An arginine, with its long stem and positively charged tip, is the most distinctive residue of this site on a DUF3467 domain-containing protein. It sits on a strand, where it offers a binder both a charge to pair with and a surface to lean on. Nobody has measured binding here: every structure and outcome is a computational prediction.

The target sequence, possibly one domain of the protein: MTGAEMKLQIDLPTEHETGVPADFASVWHTSTSFVLDFVAAKSPAKAVVDPASGEQTGGRVMPARVVSRVRIPPQQVFELARALTQQLDAWERENGRPAPGADEH

The starting binder, a nanobody: QVQLVESGGGLVQAGGSLRLSCAASRSNVSFNYAGWYRQAPGKQRELVADIFFDGSTYYADSVKGRFTIARDNAKNTAYLQMNSLKPEDTAVYYCNAYLYSNPYKILWGQGTQVTVSS

Residues are numbered sequentially along each chain, without an antibody numbering scheme. The arginine is target Arg60, approached by Asp50, Phe52 and Tyr58 of the binder's CDR2 loop. Nearby, target Phe24 meets binder Asn32 (CDR1), Phe53 (CDR2), and Tyr100 and Pro103 (CDR3). Each trial makes substitutions in the binder and is compared with the parent sequence, the best design so far.

## Trial 1: N32V and I51R

Under N32V and I51R, predicted binding to the target is better. Binder Val32 rests against target Phe24 as Asn32 did, and a nonpolar side chain plausibly suits that ring better than an amide. Neither residue at CDR2 position 51 holds a lasting target contact. The credit cannot be divided, and both substitutions enter the parent sequence.

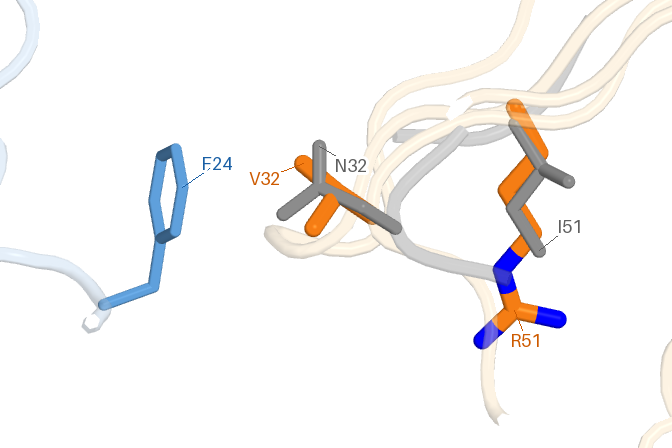
N32V and I51R with target Phe24; old side chains are gray, new ones orange and target residues blue. The close-ups each come from a single predicted structure, whose polar contacts are dashed; some don't hold up in repeat predictions, and the text doesn't count them.

## Trial 2: F53E and P103M

What F53E and P103M do is sharply reduce predicted binding, leaving no reliable model of the complex. In the parent, binder Phe53 lies against target Asp23, Phe24 and Met62, and binder Pro103 against target Trp28. Glutamate would bring negative charge toward Asp23, while methionine gives up proline's rigidity. Either could be responsible, and neither is kept.

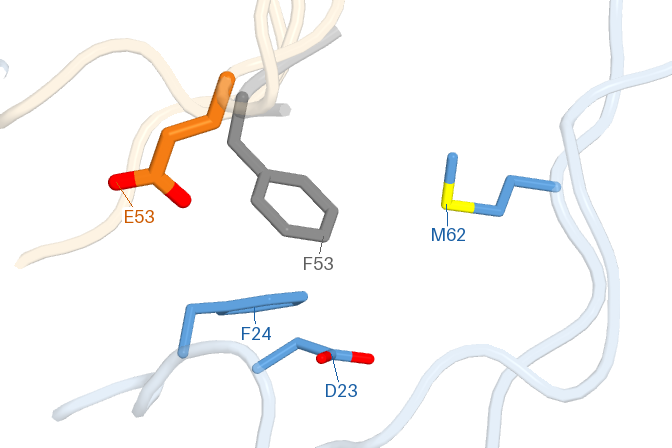
F53E, overlaid on the parent's pose, with target Asp23, Phe24 and Met62.

## Trial 3: D50Q and S56F

Predicted affinity after D50Q and S56F is essentially unchanged. Binder Asp50 gives up its salt bridge to target Arg60, but Gln50 lies along that residue and hydrogen-bonds to its backbone. Binder Ser56 only grazed Arg60, whereas Phe56 covers it and target Ala45. Binder Tyr58 shifts its packing from target Gln56 to Gly59. Gains and losses may cancel, and the parent stays.

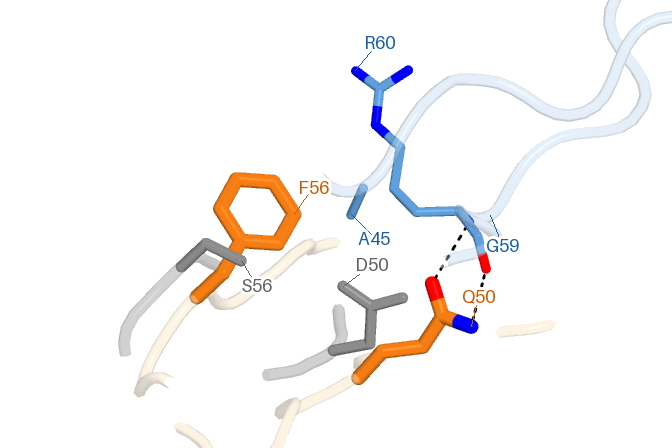
D50Q and S56F with target Ala45, Gly59 and Arg60.

## Trial 4: Y58R and P103D

Y58R with P103D is likely, relative to the parent sequence, very detrimental to binding. The binder can no longer be placed with confidence. Its Tyr58 had hydrogen-bonded to target Gln56 and leaned on both Gln56 and Arg60. An arginine there might repel Arg60, and aspartate is a poor substitute for proline against target Trp28. Both are dropped.

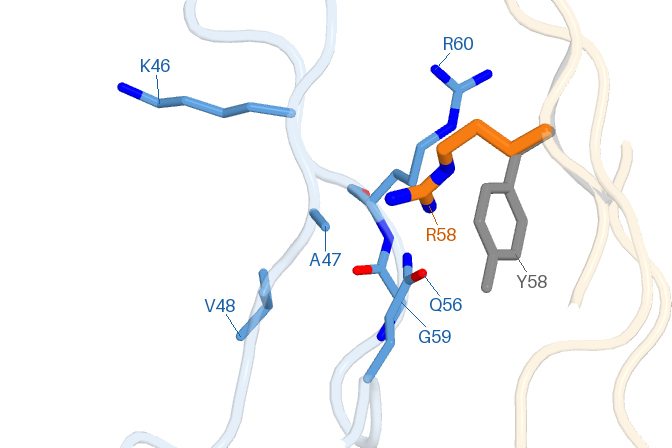
Y58R, overlaid on the parent's pose, with target Gln56, Gly59 and Arg60.

## Trial 5: S56D and Y100Q

Under S56D and Y100Q, modelled binding is about the same. Binder Asp56 adds a salt bridge and a backbone hydrogen bond to target Arg60. Binder Gln100 keeps the tyrosine's contact with target Phe24 but trades a backbone pairing with Val27 for hydrogen bonds to Ala25 and Ser26. One substitution may be offsetting the other, and the parent is retained.

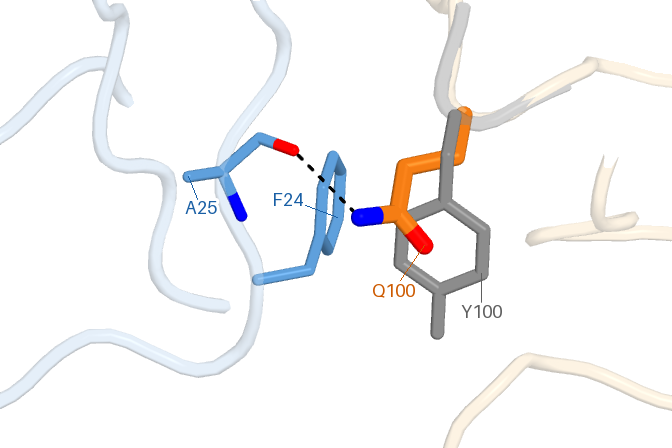
Y100Q with target Phe24 and Ala25.

## Trial 6: F52I and F53L

Together, F52I and F53L greatly reduce predicted binding, and no convincing pose emerges. Binder Phe52 had touched target Ala45, Arg60 and Met62, with Phe53 covering the neighboring Phe24 patch. Both replacements are hydrophobic, so the result suggests that at least one position needs the breadth of a ring. The phenylalanines stay.

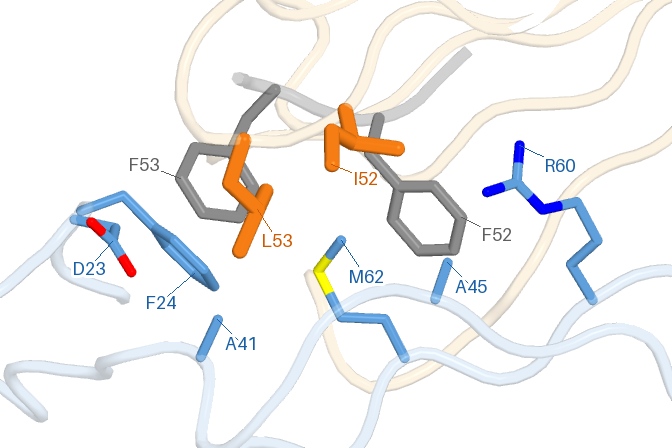
F52I and F53L with target Phe24, Ala45, Arg60 and Met62.

## Trial 7: Y98L and Y104Q

Expected affinity after Y98L and Y104Q is reduced. In CDR3, Tyr98 only brushed target Ser26, while Tyr104 hydrogen-bonded to target Asp37. Neither replacement keeps a stable contact, and binder Tyr58 also loses its packing against target Gln56. The missing bond to Asp37 is a plausible cause, and the pair is discarded.

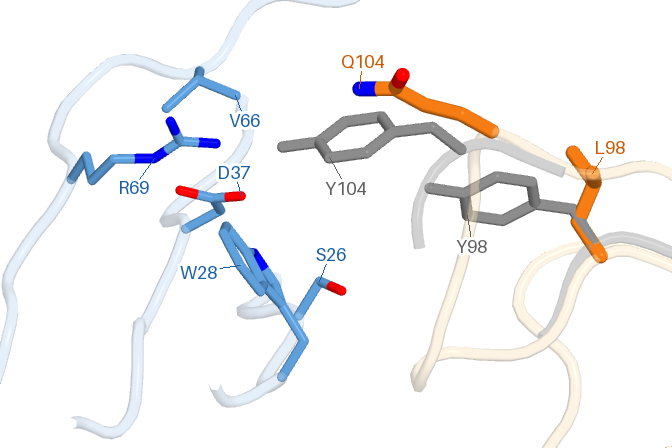
Y98L and Y104Q with target Ser26, Trp28 and Asp37.

## Trial 8: V32I and Y100F

V32I with Y100F is likely to be strongly detrimental to binding. Both new binder residues still touch target Phe24, but the backbone at position 100 now bonds to target Ser26 instead of Val27. Binder Tyr58 loses its hydrogen bond to target Gln56, while Phe52 gains contact with target Val61. These modest shifts do not explain so large a fall. The parent stands.

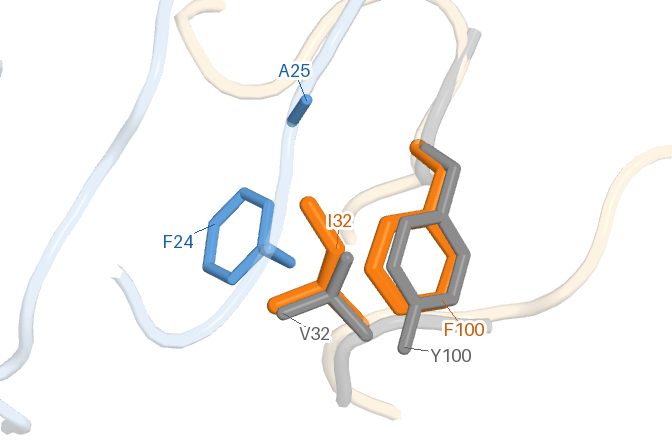
V32I and Y100F with target Phe24 and Ala25.

## Trial 9: D50Q and T57E

Under D50Q and T57E, predicted binding is largely unaffected. Binder Gln50 again replaces the salt bridge with a hydrogen bond to the backbone of target Arg60, and also touches Gly59. Binder Glu57 loses threonine's faint contact with Arg60, and Tyr58 moves from target Gln56 to Ala45. Neither substitution is kept, but this second even result suggests that position 50 can manage without a charge.

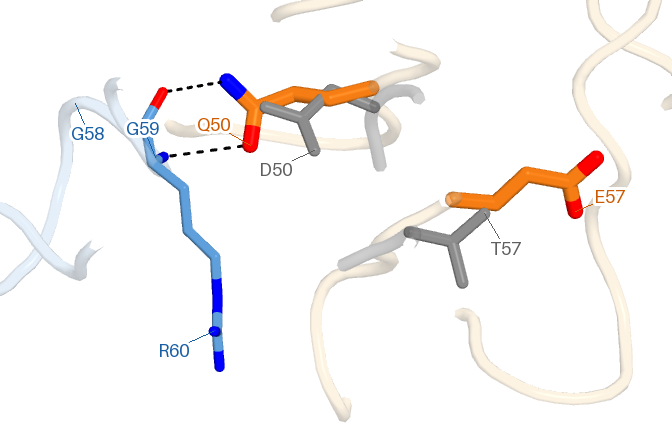
D50Q and T57E with target Gly58, Gly59 and Arg60.

## Trial 10: F52W and P103T

What F52W and P103T do is cut predicted binding steeply, with no trustworthy pose remaining. Tryptophan may be too large for the space binder Phe52 fills among target Ala45, Arg60 and Met62. Threonine, meanwhile, may loosen CDR3 where proline met target Trp28. The effects cannot be separated, and the parent is unchanged.

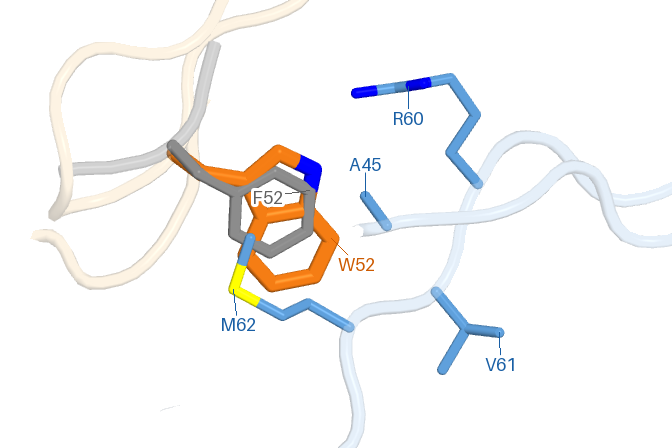
F52W with target Ala45, Arg60 and Met62.

## Trial 11: Y58R and P103F

Predicted affinity after Y58R and P103F is greatly reduced, and the binder's placement becomes uncertain. Unlike the aspartate of trial 4, binder Phe103 could offer target Trp28 a nonpolar face, yet the outcome matches. Arginine near target Arg60, the loss of proline, or both may be at fault. Neither substitution is carried forward.

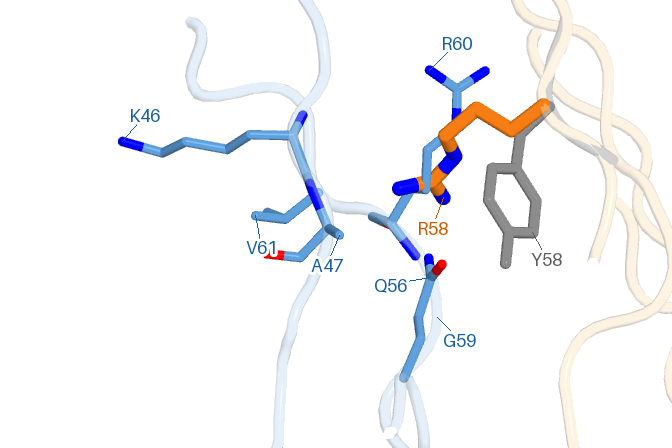
Y58R, overlaid on the parent's pose, with target Gln56, Arg60 and Val61.

## Trial 12: F53Y and D54N

F53Y with D54N is likely, relative to the parent sequence, beneficial for binding. Binder Tyr53 preserves the ring's contacts with target Asp23, Phe24 and Met62 and adds a hydrogen bond to Asp23, presumably through its hydroxyl. Binder Asn54, like the aspartate, only skims Met62, though it removes a negative charge. Binder Ser56 also gains hydrogen bonds to target Arg60. Either substitution may contribute, and both join the parent sequence.

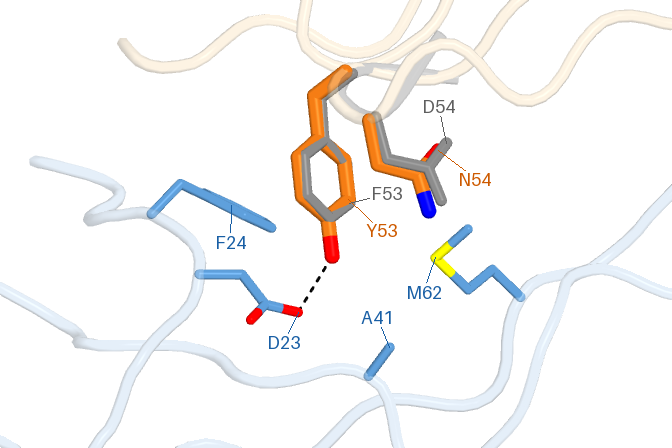
F53Y and D54N with target Asp23, Phe24 and Met62.

## Trial 13: N54L and Y58T

Under N54L and Y58T, predicted binding is much worse, and the model finds no dependable pose. Threonine is probably too short to reproduce binder Tyr58's hydrogen bond to target Gln56 and its cover of Arg60. Binder Asn54 has little target contact, but leucine might disturb the shape of CDR2. Both are set aside.

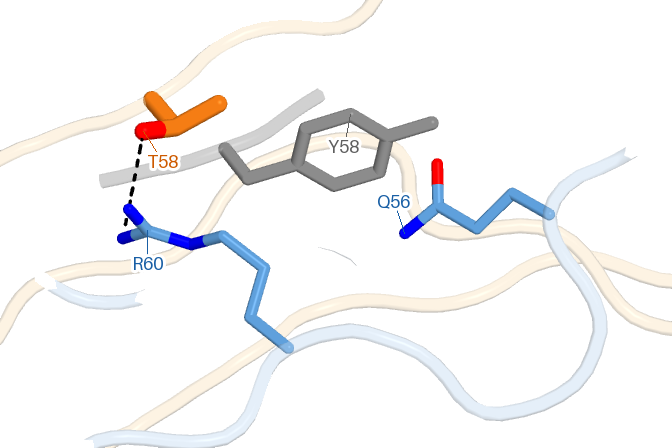
Y58T with target Gln56 and Arg60.

## Trial 14: D50R and S56A

The effect of D50R and S56A is a large drop in expected binding, without a credible pose. Binder Arg50 would turn the salt bridge with target Arg60 into a meeting of like charges, and Ala56 lacks the hydroxyl that serine offered the same residue. Since neutral glutamine was tolerated at position 50, repulsion is a reasonable suspect. The parent stays.

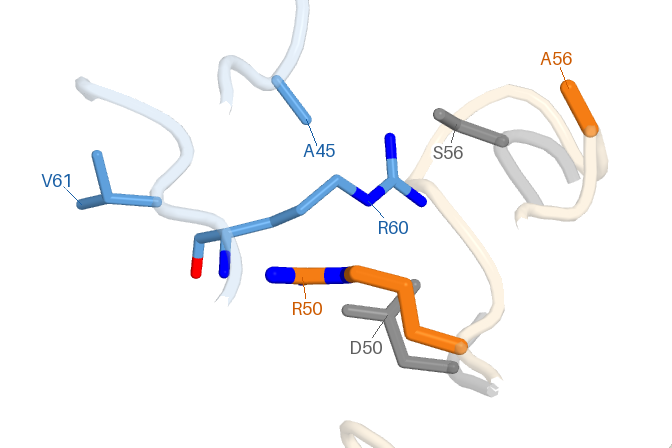
D50R and S56A, overlaid on the parent's pose, with target Ala45, Arg60 and Val61.

## Trial 15: D50Y and Y100F

Modelled affinity after D50Y and Y100F is far lower, and the complex is no longer well defined. Binder Tyr50 removes the charge facing target Arg60 and may crowd it. Y100F, beside target Phe24, also featured in the large loss of trial 8, so tyrosine cannot take all the blame. Neither is retained.

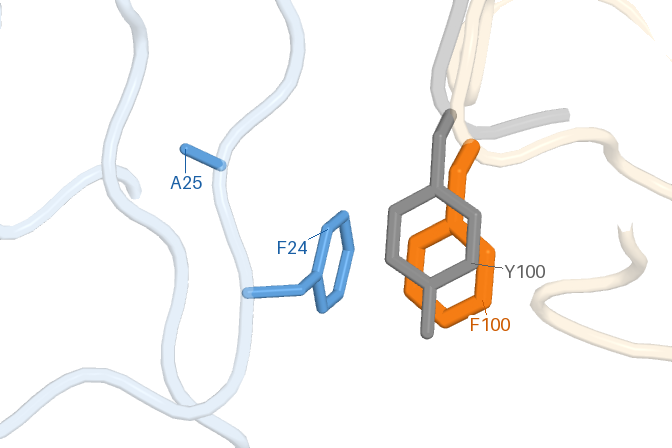
Y100F with target Phe24 and Ala25.

## Trial 16: Y58Q and Y100W

Y58Q with Y100W is likely to be highly detrimental to binding. Binder Gln58 still hydrogen-bonds to target Gln56 and touches Arg60. Binder Trp100 meets target Phe24 and Ala25, its backbone bonding to Ser26 instead of Val27. That switch also occurred in trial 5 with no net loss, so the contacts leave this result unexplained. The parent keeps both tyrosines.

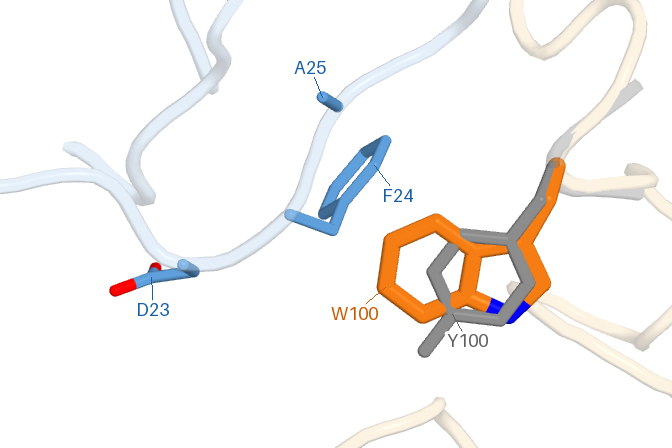
Y100W with target Asp23, Phe24 and Ala25.

## Trial 17: F52S and S101Y

Under F52S and S101Y, predicted binding is far worse, with no settled pose. Serine at binder position 52 would vacate much of the space among target Ala45, Arg60 and Met62. In CDR3, Ser101 only just reaches target Val27, and a bulky tyrosine may not fit. Both substitutions are dropped.

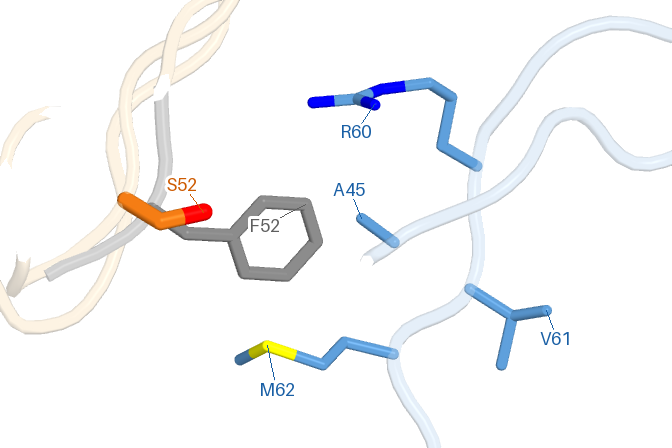
F52S with target Ala45, Arg60 and Met62.

## Trial 18: Y53W and Y104E

What Y53W and Y104E do is reduce predicted binding. Binder Trp53 still covers target Asp23, Phe24 and Met62 but loses the hydrogen bond to Asp23. Binder Glu104 loses the bond to target Asp37, whose charge it shares, and finds no stable partner. This suggests that a tyrosine hydroxyl matters at one or both positions. The parent is retained.

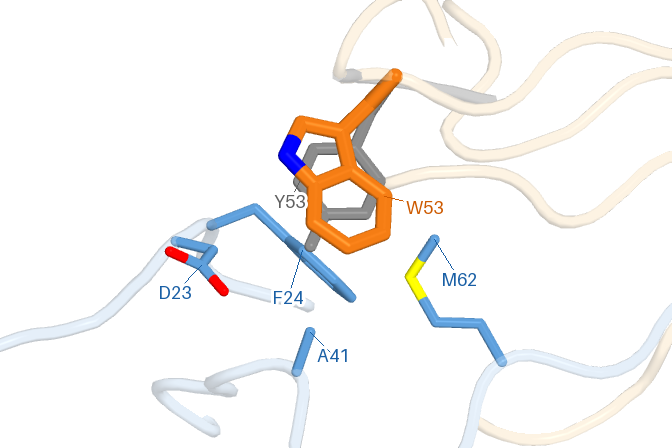
Y53W with target Asp23, Phe24 and Met62.

## Trial 19: R51I and P103T

Predicted affinity after R51I and P103T is sharply reduced, and no pose is convincing. In the parent, binder Arg51 lightly touches target Glu104, and binder Pro103 sits against target Ser26 and Trp28. The starting design held a pose with Ile51, which points toward the lost proline, though no trial tests that alone. Neither substitution is kept.

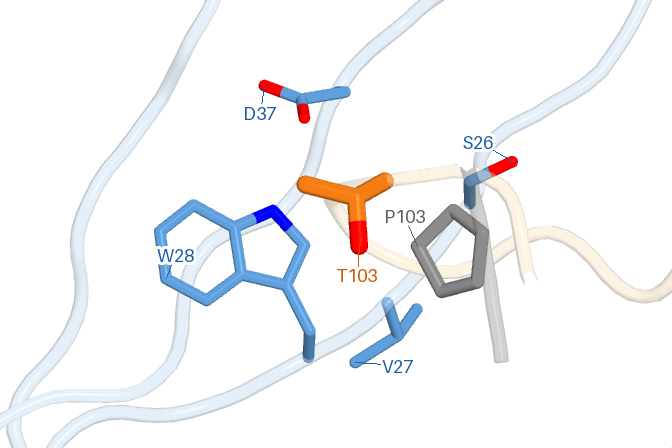
P103T, overlaid on the parent's pose, with target Ser26, Trp28 and Asp37.

## The resulting design

The best design comes from trial 12 and carries N32V, I51R, F53Y and D54N. Its predicted binding is far better than that of the start, although the modelled interface is only moderately confident.

Its sequence: QVQLVESGGGLVQAGGSLRLSCAASRSNVSFVYAGWYRQAPGKQRELVADRFYNGSTYYADSVKGRFTIARDNAKNTAYLQMNSLKPEDTAVYYCNAYLYSNPYKILWGQGTQVTVSS

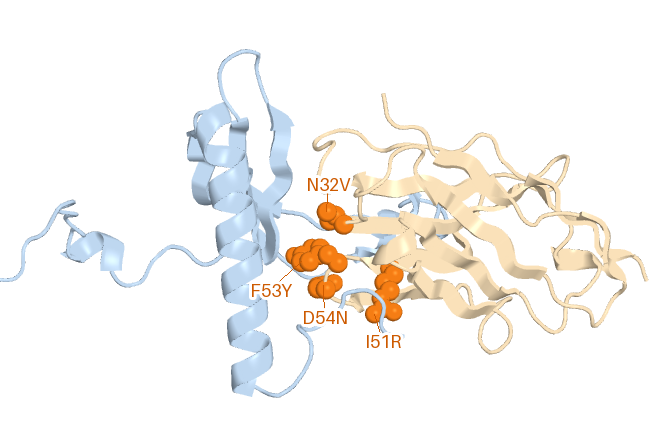
The final complex, with the target pale blue, the binder pale orange and side chains that differ from the start as orange spheres.

## What this target wants from a binder

Because substitutions came in pairs, these preferences are inferences. Around target Arg60, the predictions favor phenylalanine at binder position 52, tyrosine at 58 reaching target Gln56, and aspartate or glutamine at 50. Position 56 appears more forgiving, with serine supplying hydrogen bonds. Arginine at 50 or 58 is best avoided, as is a bulky ring at 50.

Around target Phe24, the predictions favor valine at binder position 32 and tyrosine at 53 and 100. Arg51 and Asn54 accompanied the predicted gains but make little direct contact. Binder Tyr53 and Tyr104 suit target Asp23 and Asp37, apparently by donating hydrogen bonds, so acidic replacements look unpromising. Binder Pro103 fits against target Ser26 and Trp28, and every variant without it lost a reliable pose, as did every variant without Phe52.

Overall, the predictions favor rings of the right size over the nonpolar patches, hydroxyls within reach of the aspartates, and no added positive charge directly facing Arg60.